Biochemist: A loop glutamate stands out on our target, a DUF3575 domain-containing protein from a Marinimicrobia bacterium, because both CDR-H1 and CDR-H3 of the starting antibody Fv reach it.

The target sequence is: MKRMIFIMALSLPVAQGQLIKLLPSWTTYSSKGLFDHRGGFSFYSVSKVRSLSEKRQLHLSAGSSLFIHSVTAGMRNDFDSPLSFFNRSYAVTSLALWALPTQTSESMNLRPVASVSLGLEKDLSEKTSLHMGLLIGGSVSGKGSGVDIYPVPTLSYVKRW

The starting Fv is: VH: QVQLVQSGSEVKKPGASVTVSCKASGYTKDRDKMHWVRQAPGQGLEWIGWIFLNPGGENYGQKFEDRVSMTRETSISTAYMELRSLRSDDTAVYYCLTYHEFADGMYDYWGQGTLVTVSS VL: DIQMTQSPSTLSASVGDRVTITCRASQTIGNYLAWYQQKPGKAPNILIYKASNINNGVPARFSGGGSGTEFTLTISGLQPDDFATYYCQQDYGRKLTFGQGTKVEIK

Structural biologist: That is Glu126. All structures and binding changes here come from prediction, not laboratory measurement. Antibody residues are marked HC or LC for heavy or light chain and numbered sequentially along each; unmarked residues are the target's.

Biochemist: What happens with HC Y27K/Y109L and LC Y32D/R94L?

Structural biologist: Predicted binding is far weaker. The mutant cannot be placed reliably, but it removes the groups that hydrogen-bond HC Tyr109 to Glu126 and pair LC Arg94 with Glu54, both plausible losses.

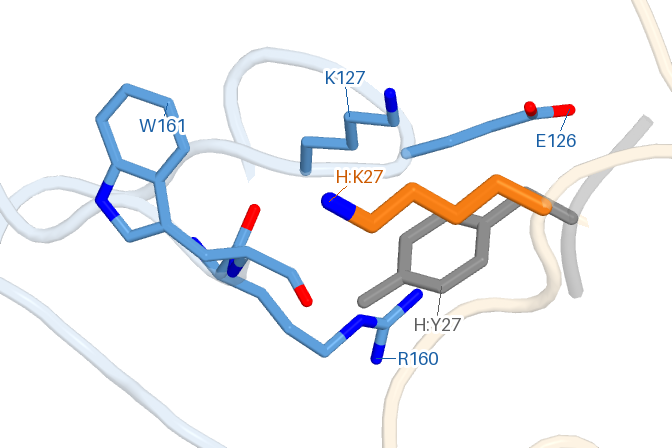
HC Y27K overlaid on the earlier pose near Glu126 and Arg160, with old side chain gray, new orange and target blue. Dashes in these pictures mark polar contacts in a single prediction; some don't hold up in repeat predictions, and the text doesn't count them.

Biochemist: And HC F102L/Y107H, in CDR-H3?

Structural biologist: The pair is predicted to be strongly beneficial, becoming the running best. HC Phe102 spanned Asp123 to Glu126; the smaller leucine covers just Ser125 and Glu126, which HC His107 grazes. HC His100 shifts its hydrogen bond from Asp123 to Glu126. A better fit around that glutamate may outweigh losing the HC Glu101 salt bridge to Lys122.

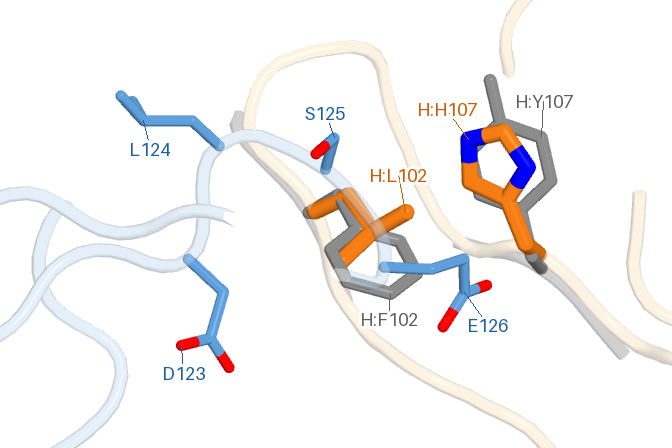
HC F102L/Y107H beside Asp123, Leu124, Ser125 and Glu126.

Biochemist: Building on that, HC K29L/F52W/E101D/A103K?

Structural biologist: Predicted binding falls steeply, with no dependable pose to explain why. Previously, HC Lys29 paired with Asp123, HC Phe52 rested against Glu54 and HC Ala103 against Leu124. Lysine may suit that last, hydrophobic neighbor poorly.

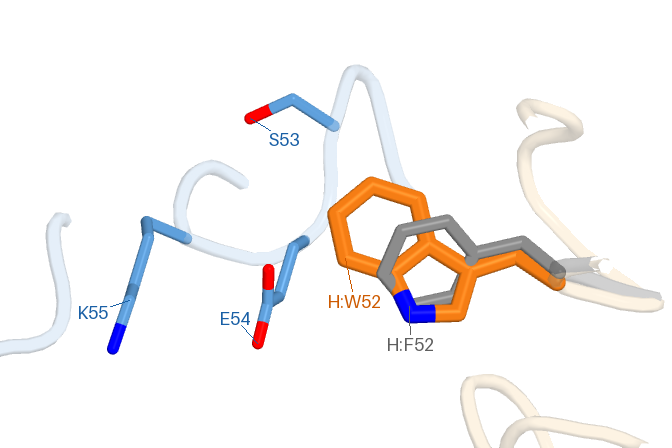
HC F52W overlaid on the earlier pose near Ser53, Glu54 and Lys55.

Biochemist: What about HC T28Y/D30Y, in CDR-H1?

Structural biologist: They are predicted to be strongly deleterious. HC Tyr28 loses the threonine's backbone hydrogen bond to Arg160, and HC Tyr30 bonds to Gln57 where aspartate bonded to Tyr29. The rings may be too bulky here.

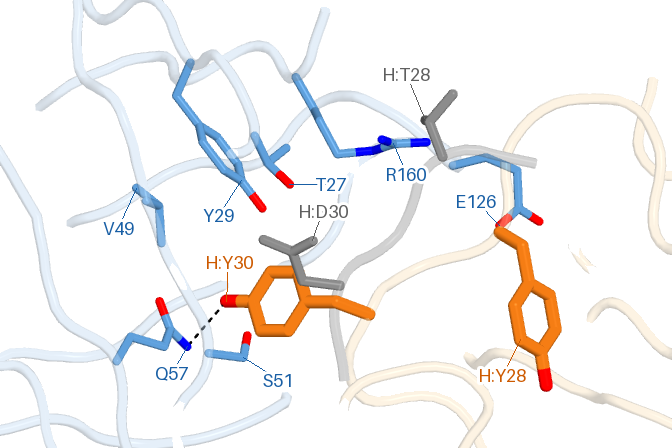
HC T28Y/D30Y near the target's Tyr29, Gln57 and Arg160.

Biochemist: How does HC K29Y/N54K/G57A/A103I fare?

Structural biologist: Predicted binding is stronger, making this the running best. HC Ile103 keeps alanine's backbone hydrogen bond to Asp123 and extends its reach beyond Leu124 to Phe85 and Lys122, suitable company for a larger hydrophobe. HC Lys54 gains a hydrogen bond to Thr27. HC Tyr29 sheds both the Asp123 salt bridge and a likely repulsion from Arg88, while HC Ala57 makes no lasting contact. The credit cannot be divided.

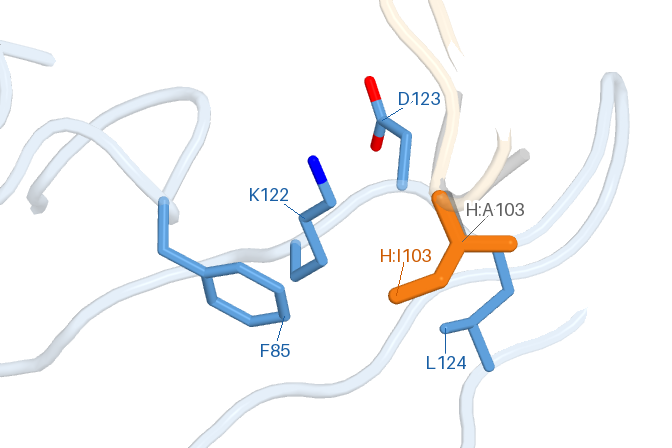
HC A103I among Phe85, Lys122, Asp123 and Leu124.

Biochemist: Next, HC K33M/W50P with LC Y32G?

Structural biologist: That is predicted to be deleterious. HC Met33 still touches Glu54 but cannot form lysine's salt bridge, HC Pro50 loses tryptophan's glancing contact there, and LC Gly32 drops tyrosine's hydrogen bond to Asp80. Both acids lose polar partners, a possible cause.

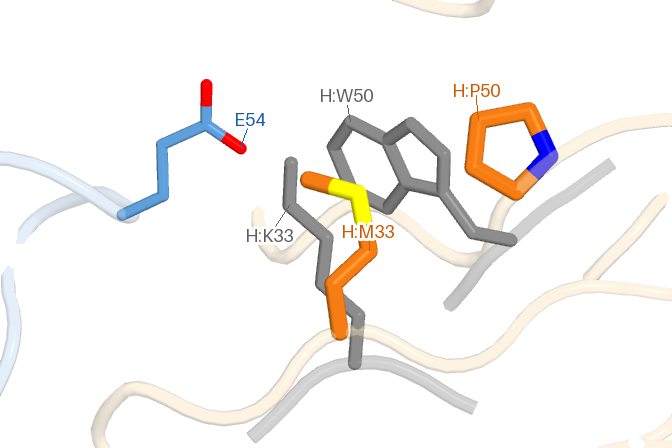
HC K33M/W50P beside Glu54.

Biochemist: And HC D30I/L102R?

Structural biologist: Predicted binding is much weaker. HC Arg102 touches more of the target than leucine and bonds to the Ser125 backbone, but HC Ile30 loses the aspartate's hydrogen bonds to Tyr29 and Ser51. Those may matter more than the added contact.

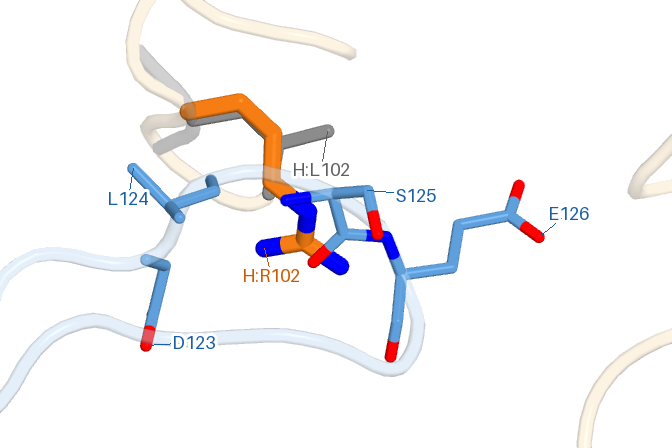
HC L102R along the stretch from Asp123 to Glu126.

Biochemist: What does HC R31T/D32N do?

Structural biologist: It is predicted to be neutral, so the running best stays. HC Arg31 forms salt bridges with Asp78 and Glu121 but also sits near Arg76 and Arg88; threonine merely brushes Tyr29. Perhaps attraction and repulsion roughly cancel. HC position 32 has no persistent contact either way.

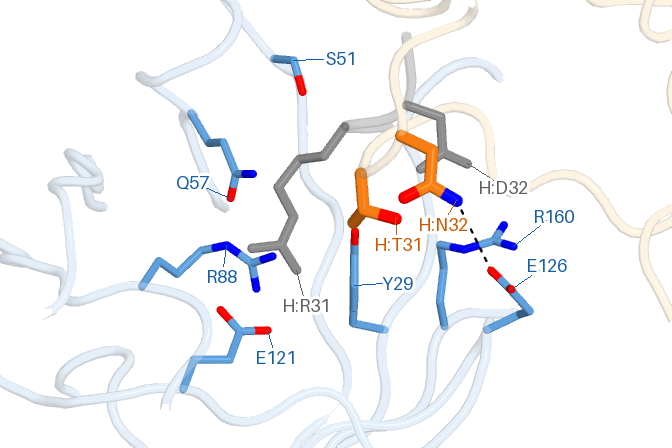
HC R31T/D32N near the target's Tyr29, Arg88 and Glu121.

Biochemist: Then HC R31W/L102H/H107R with LC K50T?

Structural biologist: The set is predicted to be severely deleterious. It alters contacts with Asp78, Glu121 and Glu126, and removes LC Lys50, which bonds to the Ser84 backbone. Without a trustworthy pose, the cause stays open.

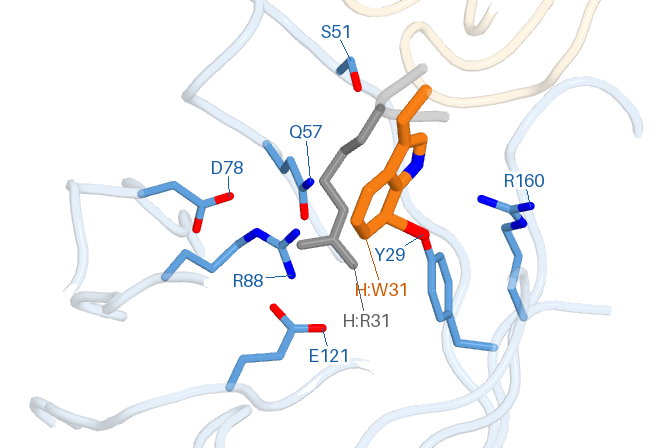
HC R31W near Asp78, Arg88 and Glu121.

Biochemist: How about HC F52D with LC Y32N/K50L?

Structural biologist: Predicted binding drops sharply. In CDR-H2, HC Asp52 hardly reaches Ser53 and Glu54, where phenylalanine lay snugly, and its charge may repel Glu54. The LC mutations also forfeit hydrogen bonds to Asp80 and Ser84.

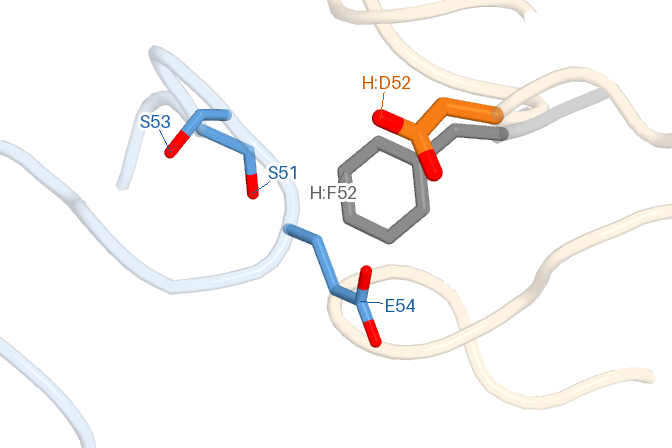
HC F52D beside Ser51, Ser53 and Glu54.

Biochemist: And HC R31L/L102W with LC R94D?

Structural biologist: Again, predicted binding is far weaker. HC Trp102 adds contact with Asp123, while HC Leu31 loses arginine's salt bridges. Since the mutant with threonine there tolerated that loss, I suspect LC Asp94 more: it replaces Glu54's positive partner with a like charge.

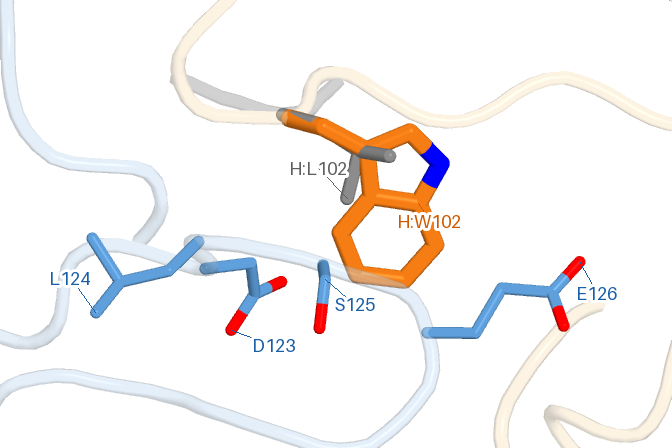
HC L102W beside Asp123, Ser125 and Glu126.

Biochemist: What of HC D30N/L102N with LC Y32L/R94H?

Structural biologist: This mutant is predicted to be strongly deleterious. HC Asn30 keeps the bond to Tyr29 but loses Ser51, and HC Asn102 slips away from Glu126. The LC mutations release Asp80 and Glu54, so the cost may be spread widely.

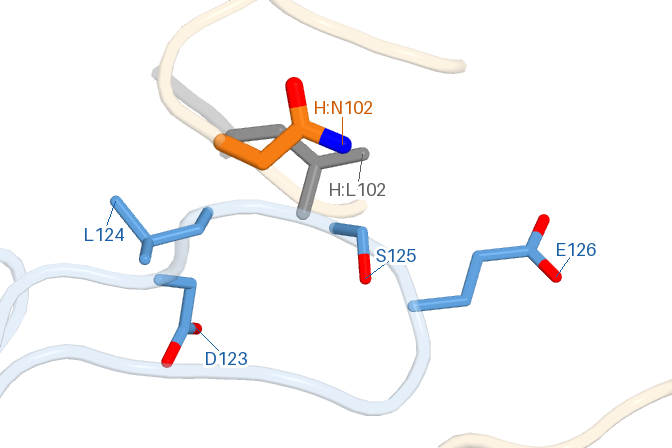
HC L102N along the stretch from Asp123 to Glu126.

Biochemist: Suppose we take HC D30K/P55L/I103K with LC R94N?

Structural biologist: Predicted binding is much weaker, and the pose is too uncertain to read. The mutations reverse the charge beside the target's Tyr29, enlarge the residue against Leu52, charge the one beside Phe85 and remove Glu54's arginine partner. Any could contribute.

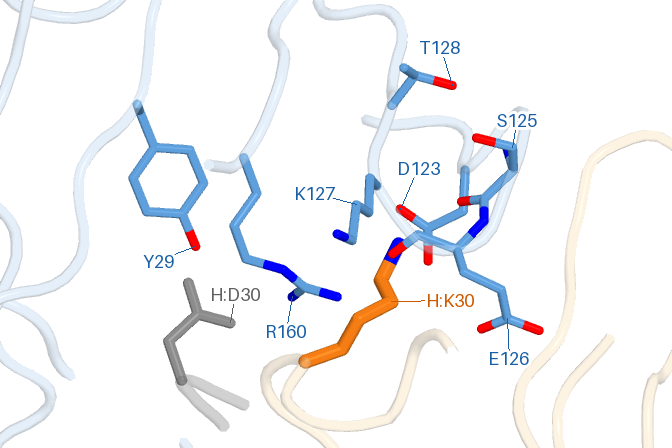
HC D30K overlaid on the earlier pose near the target's Tyr29 and Arg160.

Biochemist: And HC K54Q/H100R/I103A?

Structural biologist: They are predicted to be highly deleterious. HC Gln54 loses the hydrogen bond to Thr27, and HC Arg100 loses the one to Glu126, despite its complementary charge. HC Ala103 retains the backbone bond but no longer reaches Phe85 or Lys122, suggesting that side-chain bulk helps there.

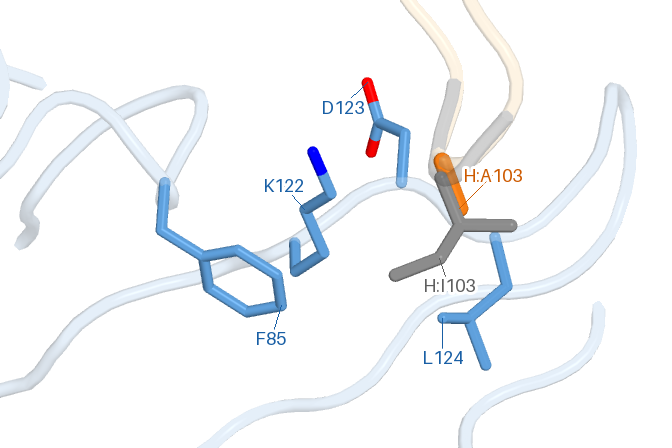
HC I103A among Phe85, Lys122, Asp123 and Leu124.

Biochemist: What happens with HC P55A and LC G30N/Y32K?

Structural biologist: The combination is predicted to be beneficial and becomes the running best. LC Lys32 replaces tyrosine's hydrogen bond to Asp80 with a salt bridge, a plausible source of the gain, although HC Lys33 loses its bridge to Glu54. HC Ala55 only skims Ser51 to Ser53, where proline sat closely, and HC Phe52 now reaches Ser51. LC Asn30 makes no lasting contact.

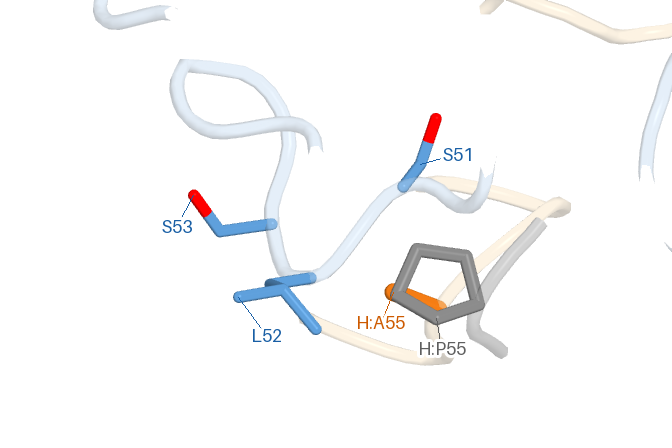
HC P55A beside Ser51, Leu52 and Ser53.

Biochemist: Which design is best overall?

Structural biologist: That one, carrying HC K29Y/N54K/P55A/G57A/F102L/A103I/Y107H and LC G30N/Y32K. Its interface is confidently modelled, and predicted binding is far stronger than at the start.

Its sequence is: VH: QVQLVQSGSEVKKPGASVTVSCKASGYTYDRDKMHWVRQAPGQGLEWIGWIFLKAGAENYGQKFEDRVSMTRETSISTAYMELRSLRSDDTAVYYCLTYHELIDGMHDYWGQGTLVTVSS VL: DIQMTQSPSTLSASVGDRVTITCRASQTINNKLAWYQQKPGKAPNILIYKASNINNGVPARFSGGGSGTEFTLTISGLQPDDFATYYCQQDYGRKLTFGQGTKVEIK

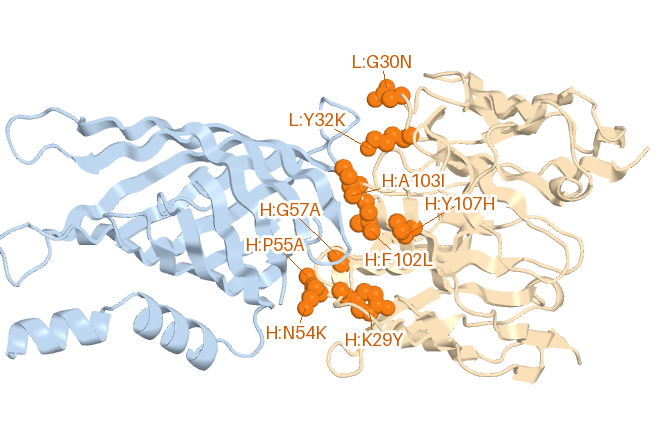
The final complex, with the target pale blue, the binder pale orange and side chains differing from the start as orange spheres.

Biochemist: So what does this target want?

Structural biologist: The predictions favor CDR-H3 lying along Lys122 to Glu126, with a branched hydrophobe at HC 103 against Phe85 and Leu124, leucine at HC 102, and HC His100 and HC Tyr109 donating hydrogen bonds to Glu126. They favor positive charges at LC 32 for Asp80, LC 94 for Glu54 and LC 50 for the Ser84 backbone, plus HC Asp30 bonding to Tyr29 and HC Phe52 covering Ser53 and Glu54. The salt bridges of HC Arg31 look dispensable.

Because mutations came in groups, these preferences remain inferences. The predictions argue against acids facing Glu54, lysine at HC 103, large rings at HC 28 and HC 30, and stripping polar partners from Asp80 or Glu126.